The binder covered a mixed surface on shikimate kinase from Planctomycetota. On one side, helices presented a hydrophobic patch of isoleucine, valine and phenylalanine side chains, edged with charges. Beside it lay glycine-rich loops and basic residues, and beyond those the end of another helix with exposed backbone groups.

Target sequence: MSVFLIGYRGSGKSTVGRRLADRLWQTFLDSDELIVKQAGMTIKAIFEAEGEVGFRDRETLVVRELAMLDEQVVALGGGAVLREENRKAIHDRGHKVIYLRCEPEELHRRIQGDPATAANRPALSTLGGGIEEVRAKLAEREPIYRATMSAELDVTNLSPEDATVYIARML

The starting binder, a three-helix miniprotein of 68 residues: HKFTAAEAYEMFEEEIKKMGKEKNLEGDMVDYFLEFFEDEWQEFVKENPEATEEQFEKFIAKIKKEFQ

Predicted structure:
């Protein structure tokens, strides 16, 4: 059995995942990094040679391989859960999937890396890449996260350290 | 010239969108690139909370090299 972390970017999948792996004496793996590593190609080369479809096919291969491993902590890239076959591969192996849920405003702040910065941005300046985009993307992804998860943890008000401890107690 | 984290992120996001447009990629793939480089961005902003233009340009050059 392995632990898979899912959630929108800014939720802390990699930071929490690395800490959790260290706590459990397990390996941390990142699906996005494995796609590139296993391809032996840069991201640009993958898209030039194979397009978006090829990238998603490589993502599915990586998810399949990760699902065959035990005693790993895996951070899944945001697109990895979009294909039902990927979700099924993880579920058929009985792995735990923890959804790191975070309120859109906090996600936006974390993505930018500065707690005070989100509060200072004009509403109009965020329409194309700001808080409203985060709200829309998260609303689109939320049903898929919930369909995939075994459990959830609200990390909106948690440090990476606290989130790690809570997840370890869920296992 | 020094940038706030929000100003630098906006510029970083714009550079990623530009790289996606140069390859005629859809917006979902721009989000993928932002996720892929999130660790590098977070390290950069932690080390340079008020980045100079020179520091930012060096960071972008690093990202472009990894992208290619």
């Amino acid at each position: 059995m392995s632990v898979f972390l899912i959630g929108y970017r800014g939720s802390g999948k990699s930071t929490v995942g690395r800490r959790l792996a260290d706590r459990l004496w397990q390996t941390f793996l990142d699906s996005d990094e494995l796609i590139v590593k296993q391809a032996g190609m840069t991201i640009k080369a993958i898209f030039e040679a194979e397009g978006e479809v090829g990238f998603r096919d490589r993502e599915t291969l990586v998810v399949r391989e990760l699902a065959m491993l035990d005693e790993q902590v895996v951070a899944l890239g945001g697109g990895a859960v979009l294909r039902e076959e990927n979700r099924k591969a993880i579920h058929d192996r009985g792995h735990k999937v923890i959804y790191l849920r975070c309120e859109p405003e906090e996600l936006h702040r974390r993505i930018q890396g500065d707690p005070a910065t989100a509060a200072n941005r004009p509403a109009l300046s965020t329409l194309g890449g700001g808080i409203e985009e985060v709200r829309a993307k998260l609303a689109e992804r939320e049903p898929i996260y919930r369909a995939t998860m075994s459990a959830e943890l609200d990390v909106t008000n948690l440090s990476p350290e606290d989130a790690t401890v809570y997840i370890a107690r869920m296992l | 010239h020094k940038f706030t984290a929000a100003e630098a992120y906006e510029m970083f996001e714009e550079e990623i969108k530009k790289m996606g447009k140069e390859k005629n990629l859809e917006g979902d793939m721009v989000d993928y690139f932002l996720e892929f480089f999130e660790d590098e961005w977070q390290e950069f902003v932690k080390e340079n909370p008020e980045a100079t233009e020179e520091q930012f340009e060096k960071f972008i050059a690093k990202i472009k090299k990894e992208f290619q």

All structures and changes in binding described here were predicted by computation, and none was measured. Each design was made from and compared with the reference, the best design up to that point, which at first was the starting binder.

## Design 1

M29A+Q42E reduced predicted binding. In the binder's second helix, Met29 had rested on target Phe47 and Glu52, while Gln42 had hydrogen-bonded to the backbone of target Arg110 and Ile111. The variant could not be placed reliably. Alanine offers less nonpolar surface and glutamate lacks the amide donor, so either mutation could have been responsible.

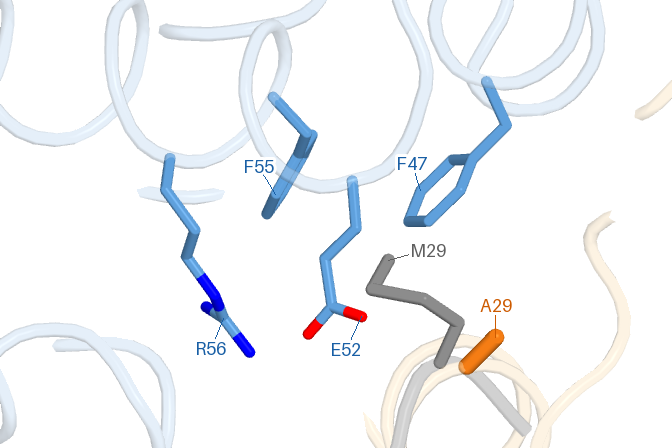
M29A near target Phe47, Glu52 and Phe55, with the old side chain gray, the new one orange and target residues blue. These views use one predicted model apiece and draw its polar contacts as dashes; the text follows the consensus of the predictions, so the two can differ.

## Design 2

With Y32F+W41H+Q68T, predicted binding was essentially unchanged. Binder Phe32 lost the tyrosine's hydrogen bond to target Asp32 but added packing on target Ile43. Binder His41 stayed against target Gln112 without the bond to the Ile111 backbone, and binder Thr68 added contact with target Lys44. The lost bonds may have mattered little or been offset by the gains. The reference was retained.

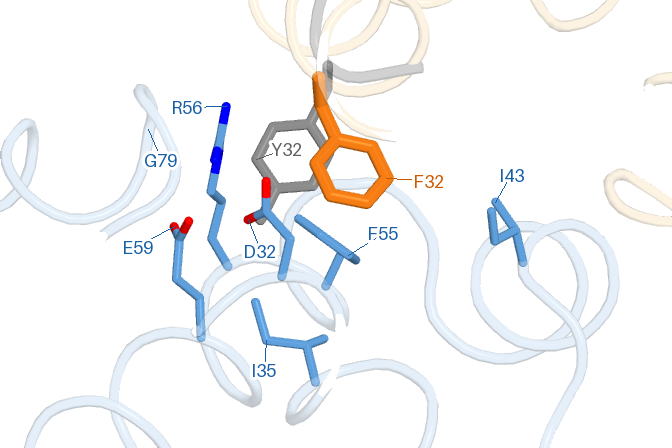
Y32F among target Asp32, Ile43 and Phe55.

## Design 3

E13I made the binder less likely to bind, by the model. Binder Glu13, in the first helix, had lain near target Glu133, so removing its charge might have been expected to relieve repulsion. That contact did not explain the result, and the variant gave no dependable structure to examine.

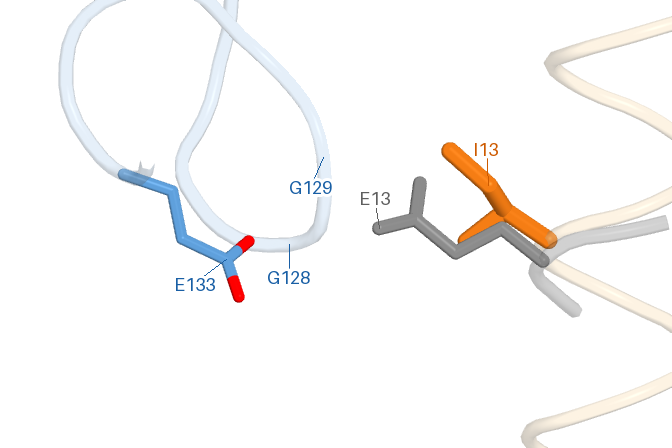
E13I near target Gly128, Gly129 and Glu133.

## Design 4

M29F+E66A ranked about level with the reference and was not kept. Binder Phe29 preserved the methionine's contact with target Phe47 and exchanged Glu52 for Ile43 and Lys44, suggesting that either large nonpolar side chain could cover this patch. Binder position 66, in the third helix, only grazed target Thr42 before and after.

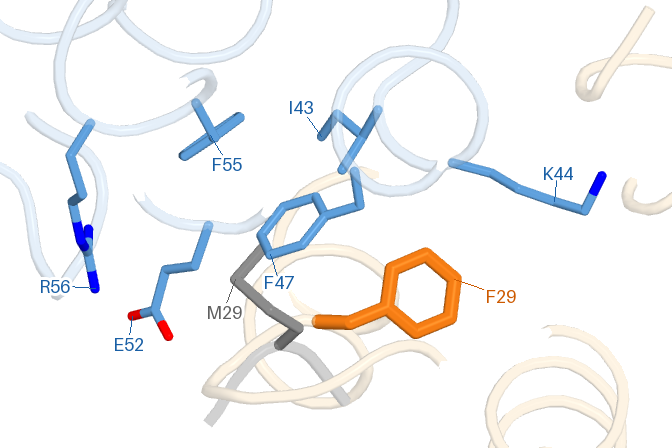
M29F beside target Ile43, Lys44 and Phe47.

## Design 5

Predicted affinity was lower for K17L+Q42Y. Binder Lys17 had made no persistent contact in the reference, whereas Gln42 had bonded to the backbone of target Arg110 and Ile111. A bulky ring may have fitted poorly at that helix end, but the variant's position was uncertain and the two mutations were not separated.

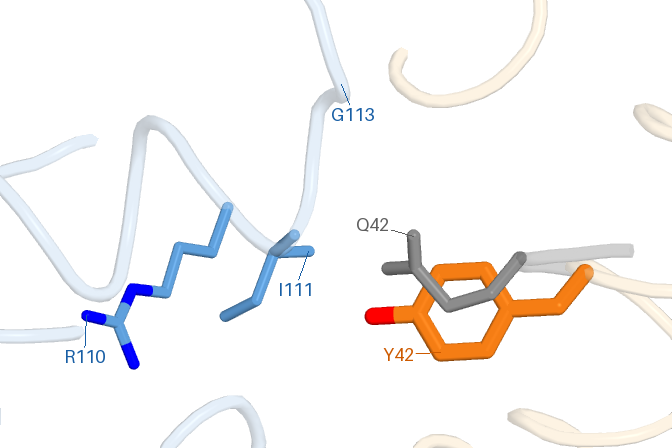
Q42Y near target Arg110, Ile111 and Gly113.

## Design 6

E10F+D28E+V45W ranked lower. All three binder sites had been peripheral: Glu10 had no regular partner, Asp28 brushed target Lys137, and Val45 just reached target Gln112 and Gly113. Larger side chains may have crowded the rim, but with no trustworthy model of the complex the cause remained open.

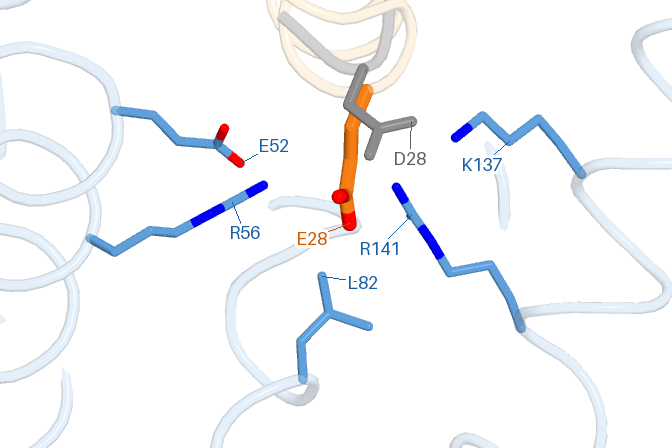
D28E near target Arg56, Lys137 and Arg141.

## Design 7

D28Q+W41S sharply reduced predicted binding. Binder Trp41 had lain against target Gln112 and bonded to the Ile111 backbone, and serine was probably too small to cover that surface. The binder also lost the charge of Asp28 near target Lys137. Either loss could have contributed, and no clear binding arrangement emerged.

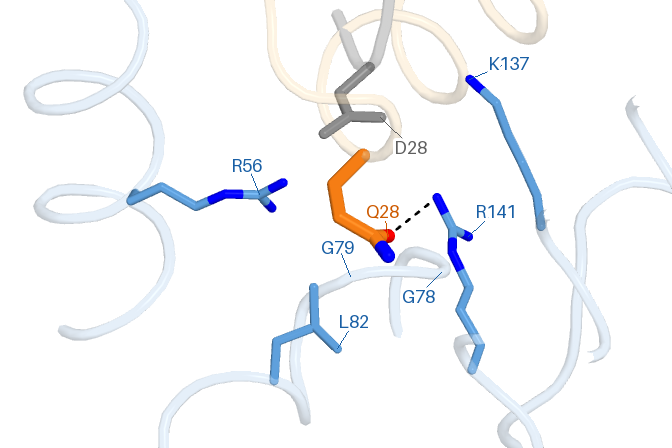
D28Q with target Arg56, Lys137 and Arg141.

## Design 8

E26L+Y32L left predicted affinity about the same, and the starting binder remained the reference. Binder loop position 26 stayed at the fringe of target Glu52. Binder Leu32 gave up the hydrogen bond to target Asp32 and settled against Ile43, Phe47 and Phe55, so wider hydrophobic contact may have compensated for the polar one.

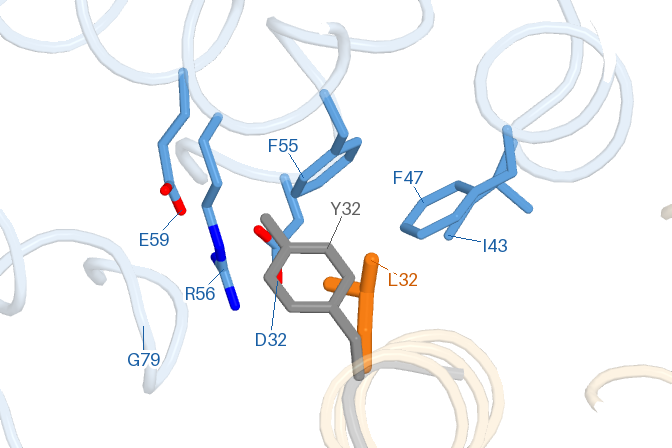
Y32L among target Asp32, Ile43, Phe47 and Phe55.

## Design 9

Y32W greatly improved predicted binding and became the reference. Binder Trp32 retained the tyrosine's hydrogen bond to target Asp32 and its packing on Phe55, while extending to target Val36 and Ile43. Phenylalanine and leucine had gained packing at the cost of that bond. The indole, a broad ring system with an NH donor, probably succeeded by supplying both. Elsewhere, salt bridges appeared from binder Lys17 and Asp28 to target Glu133 and Arg141, respectively, though these had also appeared in designs 2 and 4 without a net benefit.

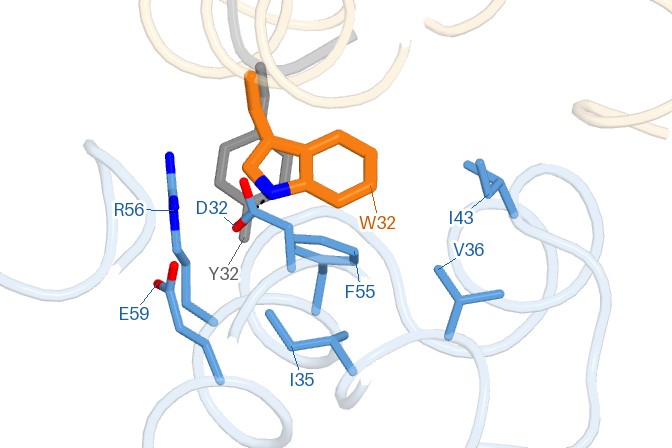
Y32W among target Asp32, Val36, Ile43 and Phe55.

## Design 10

L25I+E35Y+W41Y ranked far below the new reference. Binder Glu35 had formed a salt bridge with target Lys13 and a hydrogen bond to the Gly78 backbone, a polar setting that a large neutral ring would plausibly disrupt. However, binder Leu25 on target Phe47 and binder Trp41 on target Gln112 changed too. The variant had no well-defined placement, and the loss could not be assigned to one mutation.

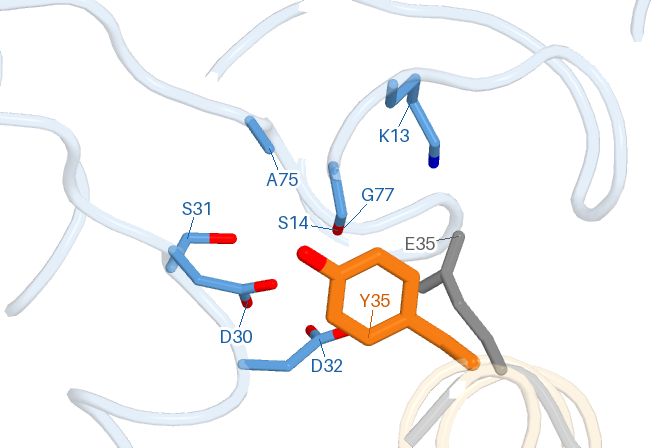
E35Y, laid onto the earlier design's pose, near target Lys13, Asp32 and Gly77.

## Design 11

Predicted affinity was higher with A5P+F33L, and both mutations were carried forward. Binder Pro5 only skimmed target Gln112 to Asp114, from the start of the first helix, where proline is often tolerated. Binder Leu33 kept the phenylalanine's contact with target Ile43 but not Phe47, and binder Phe37 now also reached Ile43. The smaller residue may have let the second helix settle differently, although neither mutation was tested alone.

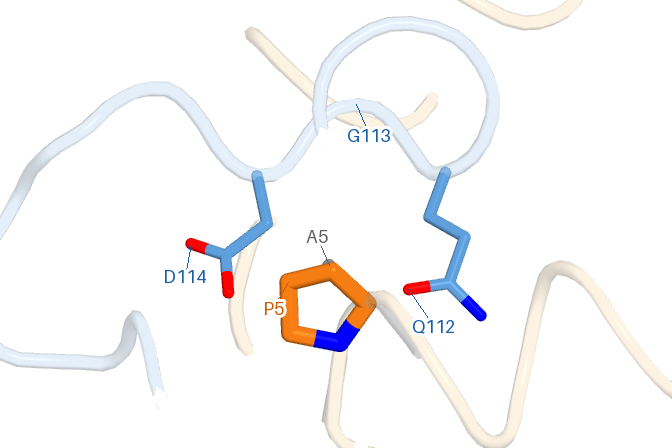
A5P near target Gln112, Gly113 and Asp114.

## Design 12

K23V+E38D+W41F was more likely to bind, by the model, and became the reference. Binder Lys23 had paired with target Glu48 but also lain close to the positive Lys44. Valine touched both and added target Phe47, perhaps trading mixed electrostatics for nonpolar contact. The shorter binder Asp38 lost the glutamate's contacts with target Arg9 and the Gly10 backbone, while binder Phe41 stayed on target Gln112 without bonding to Ile111. The gain belonged to the set as a whole, and came even though binder Trp32 lost touch with target Val36.

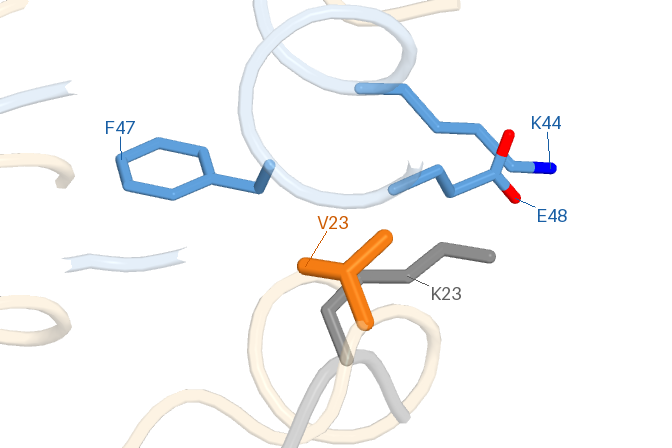
K23V beside target Lys44, Phe47 and Glu48.

## Design 13

W32K lowered predicted affinity. Binder Lys32 formed a salt bridge with target Asp32 and still touched Phe55, but it lost the tryptophan's packing on target Ile43 and Phe47 and brought a positive charge near Arg56. An ion pair apparently could not replace the ring's coverage of the hydrophobic patch.

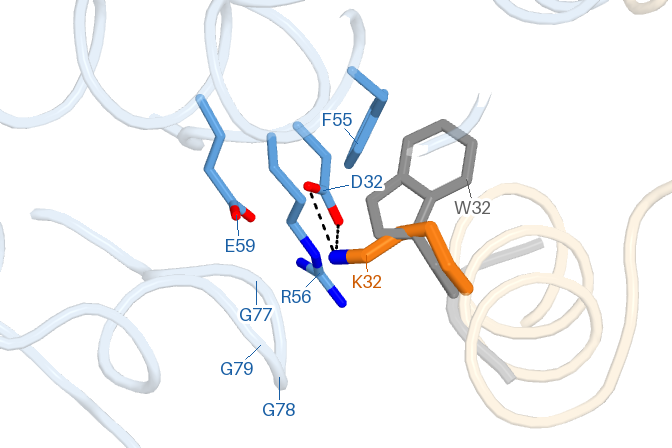
W32K among target Asp32, Phe55 and Arg56.

## Design 14

The reversion F41W made no appreciable difference to predicted binding. Binder Trp41 restored the hydrogen bond to the backbone of target Ile111 and, like phenylalanine, lay against Gln112. This isolated comparison suggested that the shared ring packing mattered more than the bond. The reference kept Phe41.

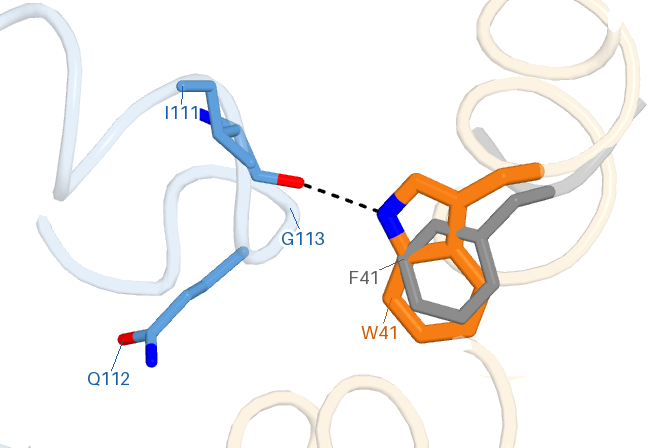
F41W beside target Ile111, Gln112 and Gly113.

## Design 15

V23R+L34R was far less likely to bind, by the model. Binder Arg23 paired with target Glu48 but lost the valine's contact with Phe47 and sat near target Lys44, whose salt bridge to binder Glu22 disappeared. Binder Arg34 lay against target Arg9, as leucine had, but now with a like charge. Repulsion at either or both sites was a plausible cause.

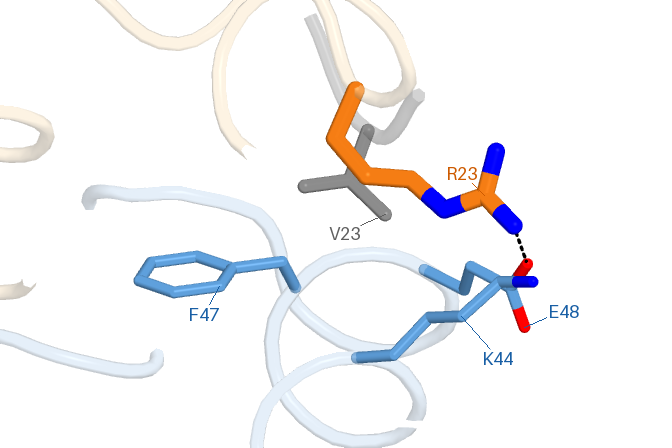
V23R beside target Lys44, Phe47 and Glu48.

## Design 16

L25I ranked alongside the reference, which stayed in place. Either isomer in this binder loop rested on target Phe47, so side-chain branching seemed unimportant. In hindsight, this pointed toward the other two mutations as the source of the loss in design 10, although the background sequence differed.

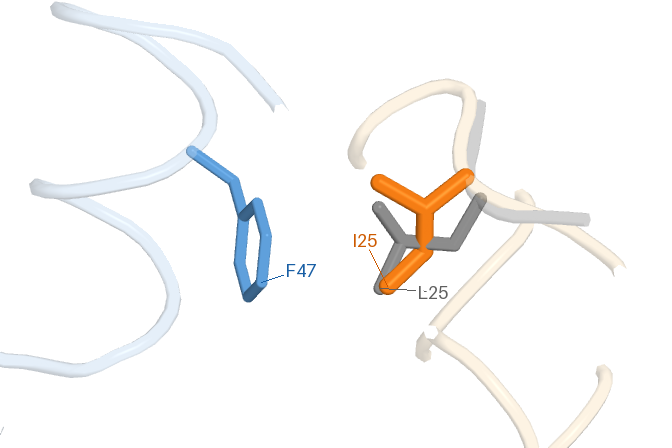
L25I next to target Phe47.

## Design 17

Predicted binding held steady with Q42S+Q68L, and neither mutation was adopted. Binder Ser42 lost the glutamine's bonds to the backbone of target Arg110 and Ile111. The binder's terminal Leu68 kept a main-chain hydrogen bond to target Thr42 and added packing on Lys44. Unless that packing masked a loss, the glutamine's bonds were dispensable, and their removal alone would not explain designs 1 and 5.

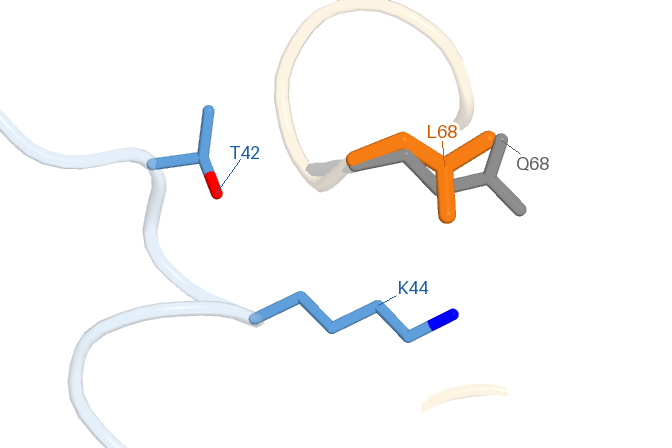
Q68L near target Thr42 and Lys44.

## Design 18

F41D caused a large drop in predicted affinity. Binder Phe41 had covered target Gln112, and with aspartate the model found no convincing complex. A short, charged side chain probably both removed the packing and faced backbone carbonyls unfavorably. This agreed with the decline of the serine variant in design 7.

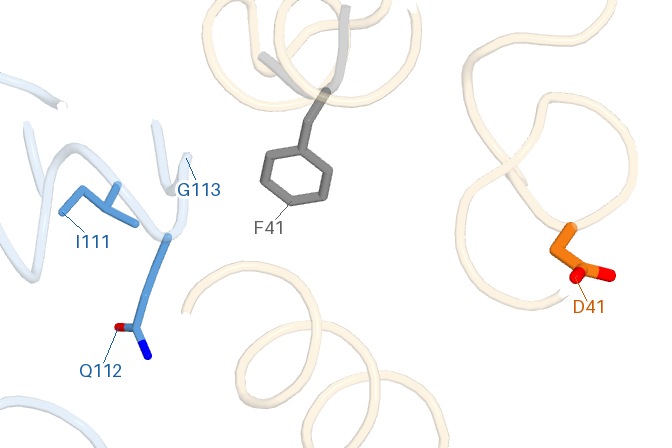
F41D, laid onto the earlier design's pose, near target Ile111, Gln112 and Gly113.

## Design 19

A6E+W32Y+L34E ranked much lower. Binder Glu6, replacing an alanine that scarcely met the target, hydrogen-bonded to target Ser125, and binder Glu34 added a salt bridge to the existing contact with target Arg9. However, binder Tyr32 held none of the tryptophan's contacts consistently, and binder Asp28 lost its bridges to target Lys137 and Arg141. Given design 9, removal of the tryptophan was a likely contributor, though it was not isolated here.

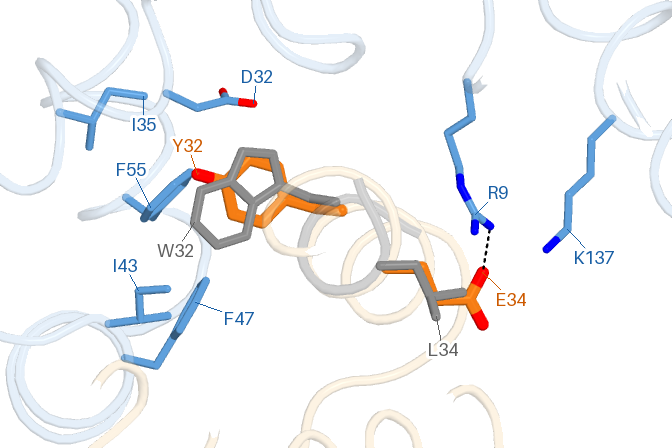
W32Y and L34E with target Arg9, Asp32, Ile43, Phe47 and Phe55.

## What the target favored

The best binder was design 12, which carried A5P+K23V+Y32W+F33L+E38D+W41F and ranked far higher than the start, with a confidently predicted interface.

Its sequence: HKFTPAEAYEMFEEEIKKMGKEVNLEGDMVDWLLEFFDDEFQEFVKENPEATEEQFEKFIAKIKKEFQ

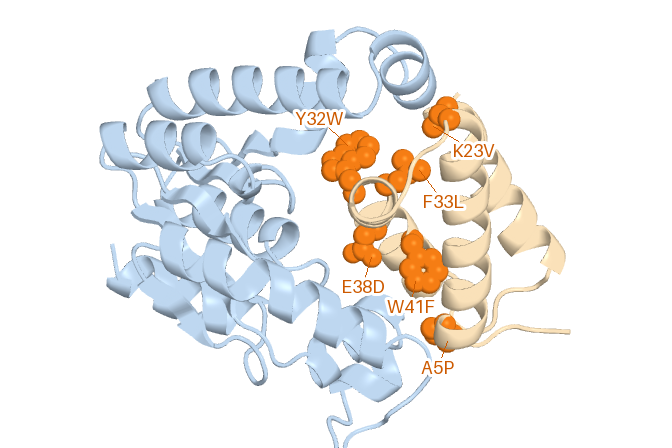
The final complex, with the target pale blue, the binder pale orange and side chains that differ from the start as orange spheres.

The predictions favored an interface carried by the binder's second helix. The clearest preference was for tryptophan at binder position 32, bonding to target Asp32 while covering Ile43, Phe47 and Phe55. Nonpolar binder residues at 23, 25, 29, 33, 36, 37 and 67 surrounded the same patch, and similar side chains were tolerated at 25 and 29. At the other end, binder position 41 was best served by a ring against target Gln112, with phenylalanine and tryptophan about equal.

Acidic binder residues met the basic surroundings: Asp28 and Asp31 paired with target Lys137, Glu35 with target Lys13, and Asp39 with target Arg18, though their individual contributions were not established. The predictions disfavored lysine at binder position 32, aspartate at 41 and, for unclear reasons, isoleucine at 13. Combined mutations also argued, less directly, against tyrosine at 35 and against arginines facing target Lys44 and Arg9. Overall, they favored keeping the hydrophobic patch covered over adding salt bridges at its expense.